# Fitting a minibinder to an NC10 response regulator domain

An aspartate sits one helical turn beyond a pair of leucines, placing a negative charge at the edge of a greasy patch. This site belongs to a response regulatory domain-containing protein from the unclassified candidate division NC10, the target of a 73-residue minibinder. The structures and binding effects described here may be plausible, but they are all predictions, and none has been measured.

The target sequence: MLAVDDDYLIRLLLADVLTNASCRVLTASDGAEAVEILEKEPVDLLITDYDMPRMNGLELIRWSKARFPHVTAVMITGQNCQALAAEGRQFGALRVLLKPFSVEHLLSLVGEIRGTAPIP

The starting binder: GLKKIERKREGNVLRLILDFQDDDKRMTYYMLVVKEDKDYRAIYVALKGGPFQRVETAKSEEALINKVIKRLQ

The binder lays its strands across the target helix bearing Tyr8, Leu9, Ile10, Leu12, Leu13 and that aspartate, Asp16. The target's Asp7 lies just before the helix, and its stretch from Pro100 to Glu104 meets the binder's fourth strand and the following loop. Each design mutates the best binder so far, the baseline, and is compared with it.

## The strands and their flanking loop

The first design changes Val34 to Lys, and the predicted verdict is a loss. Like the valine, the lysine packs against the target's Tyr8 and Leu9, but farther off, the binder's Ala46 and Leu47 lose their backbone hydrogen bonds to the target's Val103 and Glu104. A long, charged side chain may seat the sheet less well.

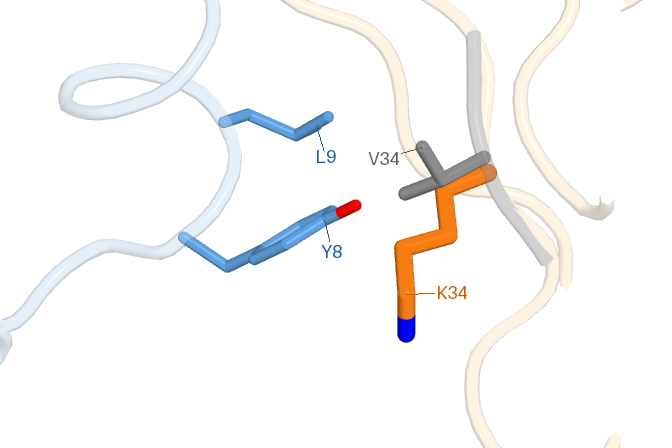
Val34 to Lys beside the target's Tyr8 and Leu9, with the old side chain gray, the new one orange and target residues blue. Throughout, dashed lines are the polar contacts of just the one model drawn; the text follows the consensus of the predictions, so the two can differ.

Mutating Val13 to Ala and Gly50 to Lys reduces modelled binding. The valine rests on the target's Leu12, which alanine hardly reaches. The glycine grazes the target's Ser102, while lysine finds no lasting partner. Thinner hydrophobic packing is a reasonable explanation, though either mutation could be responsible.

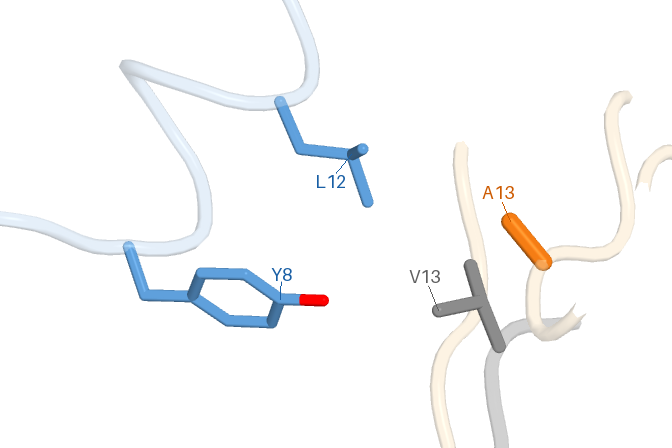
Val13 to Ala, with the target's Tyr8 and Leu12.

In a word, the prediction for Tyr30 to Phe is worse, and by a wide margin. The ring still lies against the target's Leu13 and Asp16, but without a hydroxyl it cannot hydrogen bond to the aspartate. That probably leaves the carboxylate partly covered with nothing in return.

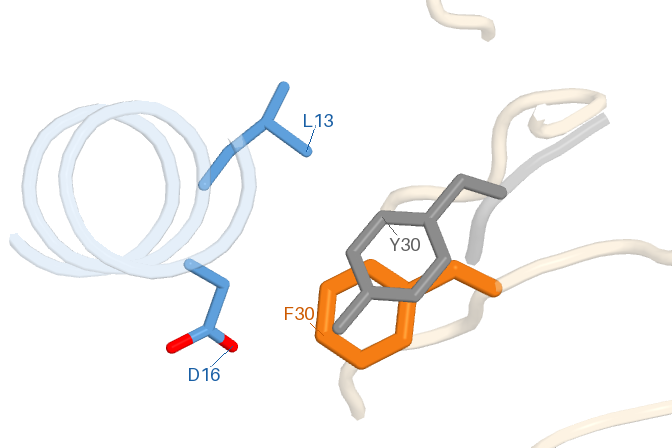
Tyr30 to Phe, with the target's Leu13 and Asp16.

With Arg41 to Phe, a great deal of predicted affinity is lost. Arginine suits this spot because it can both lean on the target's Leu9 and form a salt bridge with its Asp7. Phenylalanine offers no charge, although the variant's placement is too uncertain to say what the ring does.

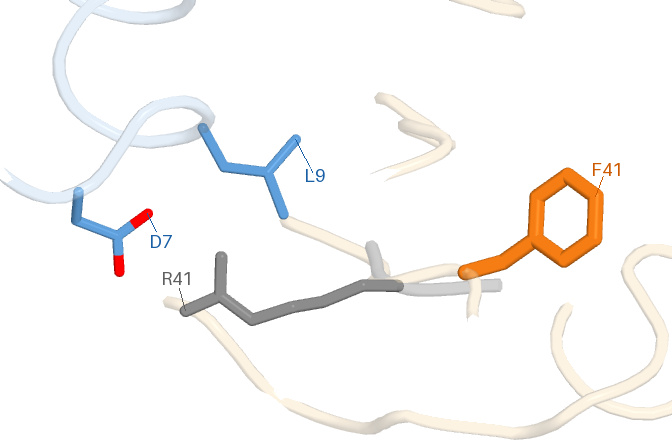
Arg41 to Phe near the target's Asp7 and Leu9, with the variant laid onto the earlier design's pose.

The design combining Val34 to Pro with Gln53 to Val has far lower computed affinity. The original residues touch the target's Tyr8 and Leu9, and its Pro100, respectively, and the new complex cannot be modelled reliably. Proline lacks the backbone NH that strands use for pairing, making it the likelier culprit, though neither mutation is tested alone.

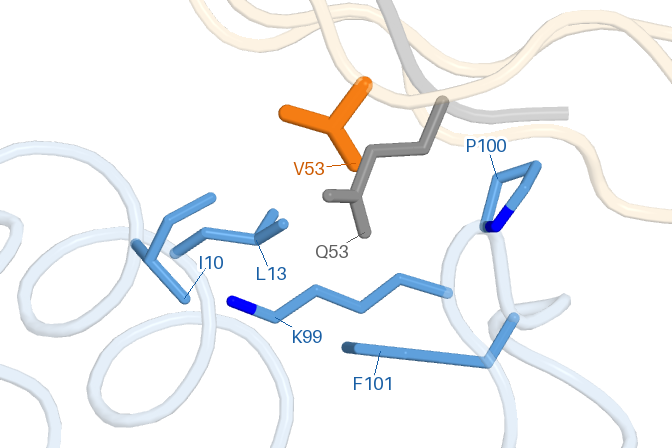
Gln53 to Val, with the target's Ile10, Leu13, Lys99, Pro100 and Phe101.

Changing Arg15 to Tyr sharply decreases expected affinity. The arginine's salt bridge to the target's Asp16 gives way to a ring that only brushes Leu12 and Asp16. An uncharged side chain seems a poor substitute beside this carboxylate.

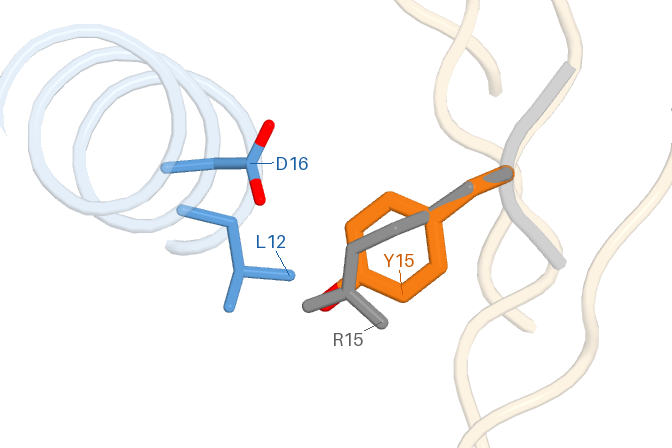
Arg15 to Tyr, with the target's Leu12 and Asp16.

For Val13 to Pro with Leu32 to Arg, the computed verdict is a large loss. Both original residues pack on the target's Leu12, and Leu32 also covers its Leu13. No trustworthy arrangement emerges for the variant. A proline in a strand and a charge against leucines could each be damaging.

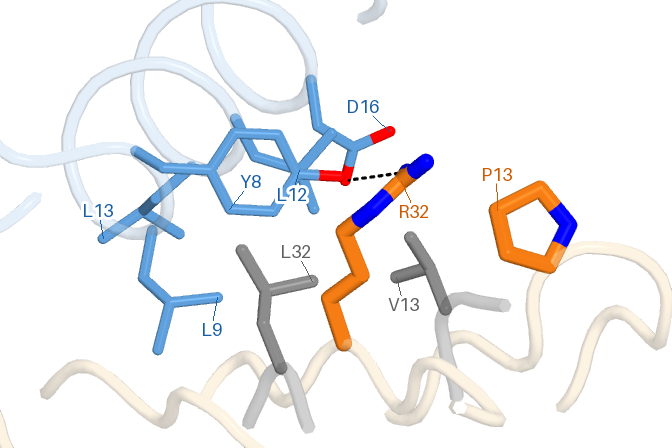
Leu32 to Arg and Val13 to Pro, with the target's Tyr8, Leu9, Leu12, Leu13 and Asp16.

Val13 to Lys with Gly50 to Ser does essentially nothing to predicted binding. The lysine trades packing on the target's Leu12 for a salt bridge to Asp16, while the serine makes no consistent contact. Meanwhile, the binder's Glu10 comes close to the like-charged Asp16, and its Arg41 loses the bridge to Asp7. Gains and costs may cancel, and the starting binder remains the baseline.

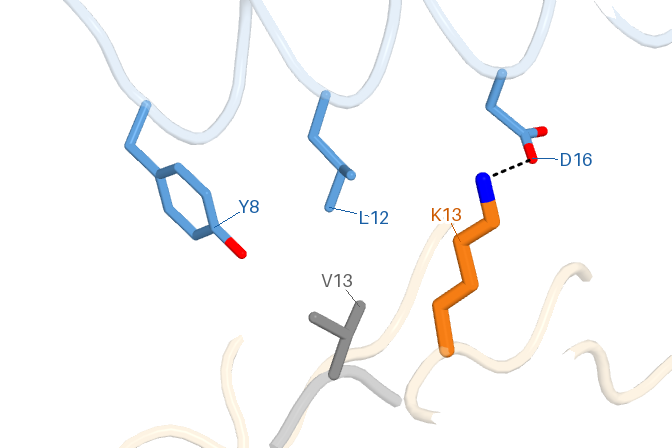
Val13 to Lys, with the target's Tyr8, Leu12 and Asp16.

Tyr30 to Gln with Ile43 to Phe comes out much worse in the prediction. This replaces both the ring that hydrogen bonds to the target's Asp16 and the isoleucine that sits on its Leu9 and Ile10. With no dependable model of the complex, lost packing and crowding are only guesses.

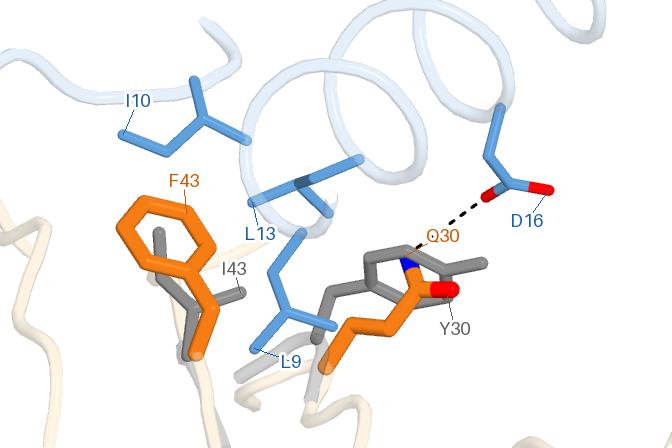
Ile43 to Phe and Tyr30 to Gln, with the target's Leu9, Ile10, Leu13 and Asp16.

## The fourth strand and its neighbors

When Arg15 to Met is paired with Val45 to Ile, modelled affinity drops steeply. Methionine cannot reproduce the salt bridge to the target's Asp16, and isoleucine enlarges a side chain that touches its Leu13 and Ser102. The variant's position on the target is unclear, so contacts cannot separate the two effects.

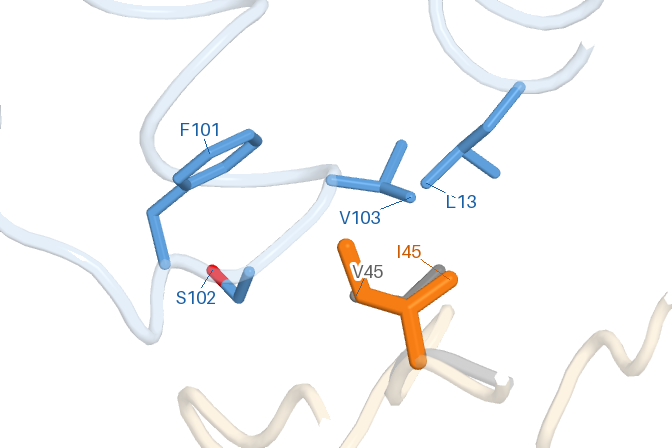
Val45 to Ile, with the target's Leu13, Phe101, Ser102 and Val103.

Val45 to Ile on its own has higher predicted affinity than the baseline. The isoleucine keeps the valine's contacts with the target's Leu13 and Ser102 and also reaches Phe101 and Val103, apparently filling spare room between helix and loop. This points to Arg15 to Met as the trouble in the previous design. The Ile45 binder becomes the baseline.

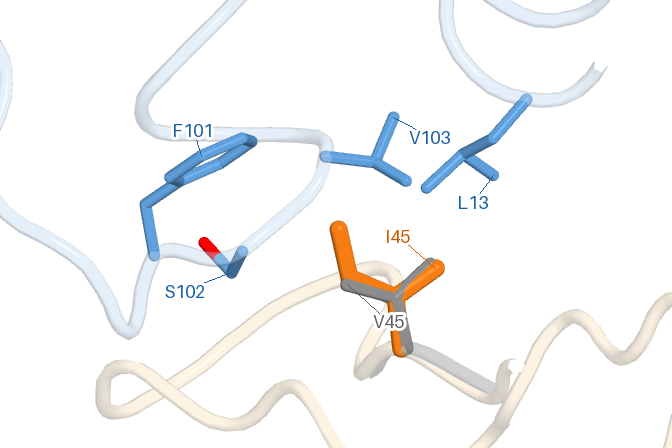
Val45 to Ile as a single mutation, with the target's Leu13, Phe101, Ser102 and Val103.

With Leu32 to Ile, expected affinity roughly matches the new baseline. The isoleucine stays on the target's Leu12 and Leu13 and adds Leu9. Either aliphatic shape seems to serve, and Leu32 is kept.

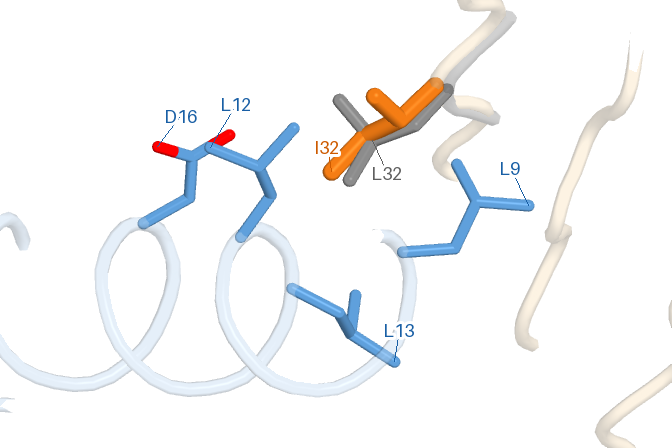
Leu32 to Ile, with the target's Leu9, Leu12, Leu13 and Asp16.

Tyr30 to Phe returns, now alongside Ile45, and the predicted verdict is a loss. Again the ring keeps its packing on the target's Leu13 and Asp16 while the hydrogen bond disappears. Seeing this in both backgrounds strengthens the case for the hydroxyl.

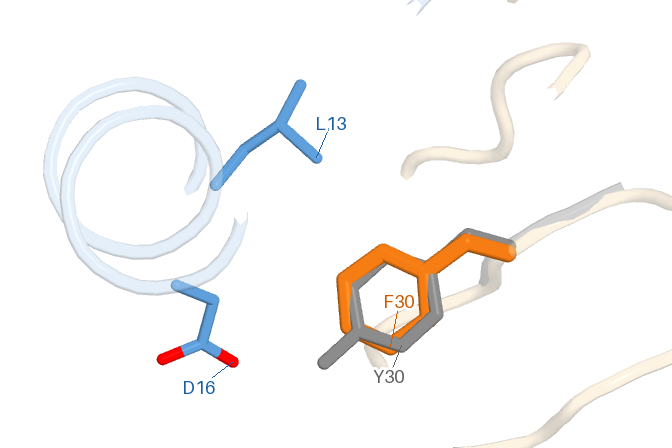
Tyr30 to Phe in the Ile45 binder, with the target's Leu13 and Asp16.

Mutating Ala46 to Thr greatly reduces computed binding. The backbone hydrogen bond to the target's Val103 survives, but the binder's Tyr30 stops packing on Asp16 and its Gln53 leaves Phe101. A branched side chain may be awkward here, though these modest shifts do not explain so large an effect.

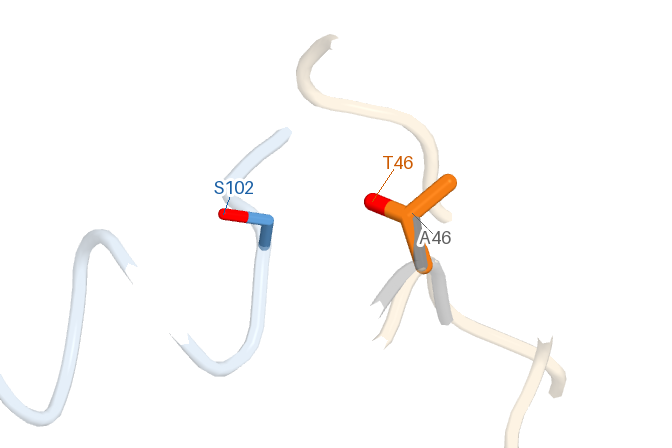
Ala46 to Thr, with the target's Ser102.

For Ala46 to Pro with Leu47 to Phe, the forecast is much worse. Both positions retain their backbone hydrogen bonds, to the target's Val103 and Glu104. The proline adds packing on Ser102, and the phenylalanine rests on Val103 as leucine does. However, the binder's Pro51 and Gln53 both lose the target's Phe101, suggesting that one or both mutations displace the loop.

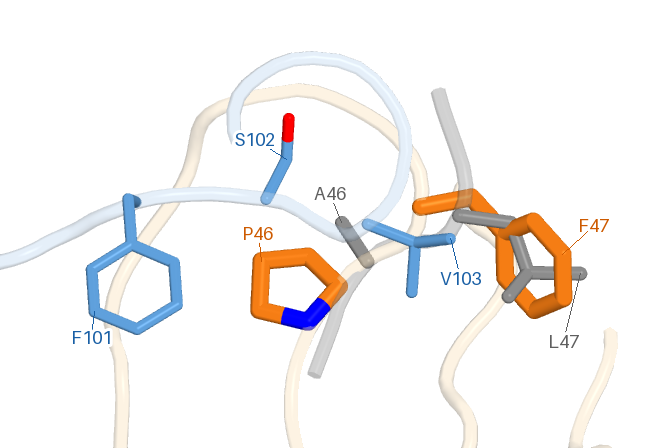
Leu47 to Phe and Ala46 to Pro, with the target's Phe101, Ser102 and Val103.

## Between the target's helix and its loop

As a result of Phe52 to Tyr and Arg54 to Phe, predicted affinity is gained. Phe52 only skims the target's loop, whereas Tyr52 packs against Ile10, Leu13, Pro100 and Phe101 and makes a backbone hydrogen bond to Phe101. Arg54 has no stable partner, but Phe54 settles on the target's Asp7, Leu9 and Ile10.

Some older packing goes, including that of the binder's Tyr30 and Ile43 on the target's Leu13. The rings probably repay this by covering more hydrophobic surface, though the credit belongs to the pair. Both mutations join Ile45 in the baseline.

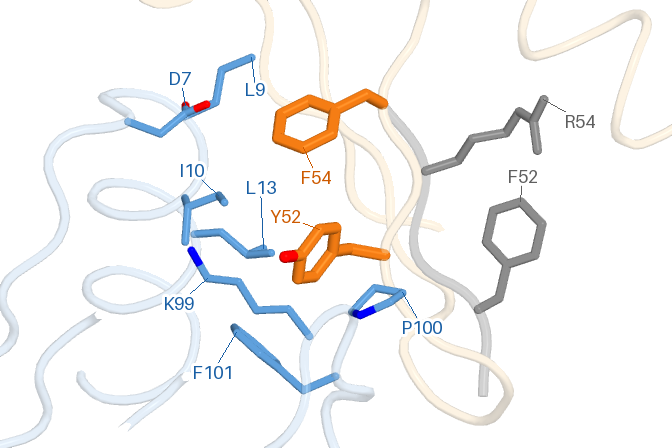
Phe52 to Tyr and Arg54 to Phe around the target's Asp7, Leu9, Ile10, Leu13, Pro100 and Phe101, with the old binder laid onto the new pose.

The Leu32 to Phe design has lower modelled affinity than this baseline. The ring keeps the target's Leu12 and Leu13 and extends to Asp16, while the binder's Tyr30 loses both its packing and its hydrogen bond there. The extra bulk appears to put a nonpolar ring where a polar partner belongs.

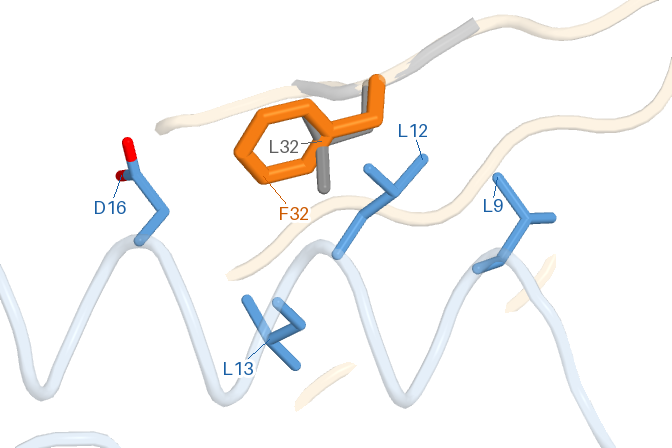
Leu32 to Phe, with the target's Leu9, Leu12, Leu13 and Asp16.

With Ile45 to Tyr, computed affinity stays about level. The tyrosine keeps the target's Leu13 and Val103 and exchanges Ser102 for Val17. The binder's Tyr30 again loses Asp16, but its Leu47 regains a backbone hydrogen bond to Glu104, which may help compensate. Ile45 stays.

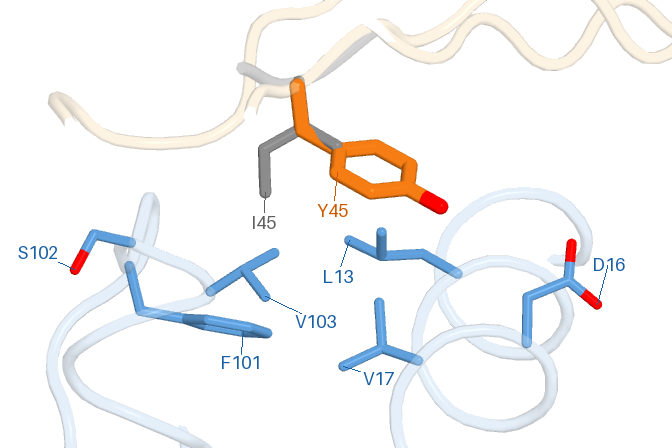
Ile45 to Tyr, with the target's Leu13, Asp16, Val17, Phe101, Ser102 and Val103.

Asn12 to His with Ala46 to Val draws a predicted verdict of heavy loss. The binder's Asn12 grazes the target's Tyr8, and histidine holds no regular contact. Valine, like alanine in this baseline, scarcely meets the target's Val103. Elsewhere, the binder's Val13, Ile45 and Pro51 slip off Tyr8, Ser102 and Pro100, respectively. The result echoes the other replacements of Ala46, but the histidine cannot be cleared.

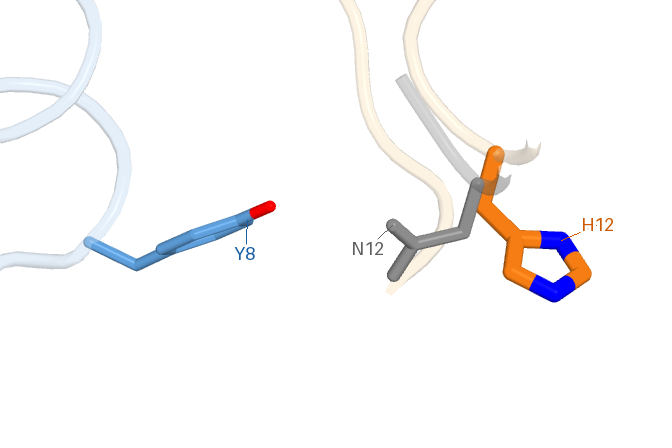
Asn12 to His, with the target's Tyr8.

## The whole interface

The best design carries Val45 to Ile, Phe52 to Tyr and Arg54 to Phe. It is predicted to bind far better than the starting binder, and its interface is modelled with confidence.

Its sequence: GLKKIERKREGNVLRLILDFQDDDKRMTYYMLVVKEDKDYRAIYIALKGGPYQFVETAKSEEALINKVIKRLQ

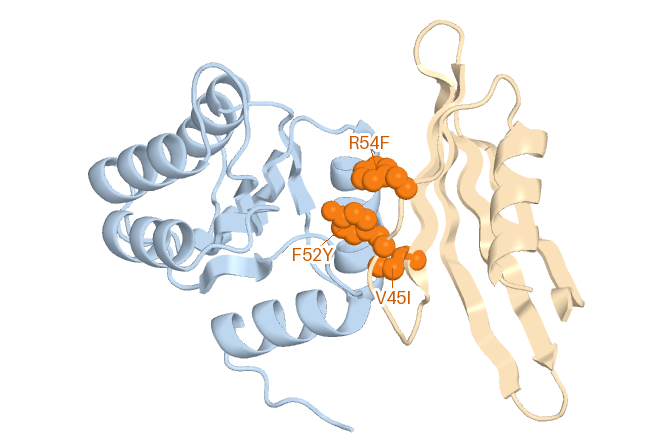
The final complex, with the target pale blue, the binder pale orange and the side chains that differ from the start as orange spheres.

The predictions favor a hydrophobic center with polar partners at its edges. The binder's Val13, Leu32, Val34 and Ile43 cover the target's Tyr8, Leu9, Leu12 and Leu13 with aliphatic side chains. Position 45 prefers isoleucine to valine and tolerates tyrosine. Beside Pro51, the aromatic pair Tyr52 and Phe54 spans the surface from the target's Leu9 and Ile10 to Pro100 and Phe101.

At the edges, the models favor arginine at binder position 15 and tyrosine at 30 for the target's Asp16, and arginine at 41 for its Asp7. Designs that lose one of these bonds hold level only when new contacts form elsewhere.

The same predictions argue against uncharged replacements for those arginines, phenylalanine at 30 or 32, and lysine at 34. Position 46 seems best left as alanine, since every design with something larger there fares much worse. So does every design that puts proline in a strand, though each of those also carries a second mutation.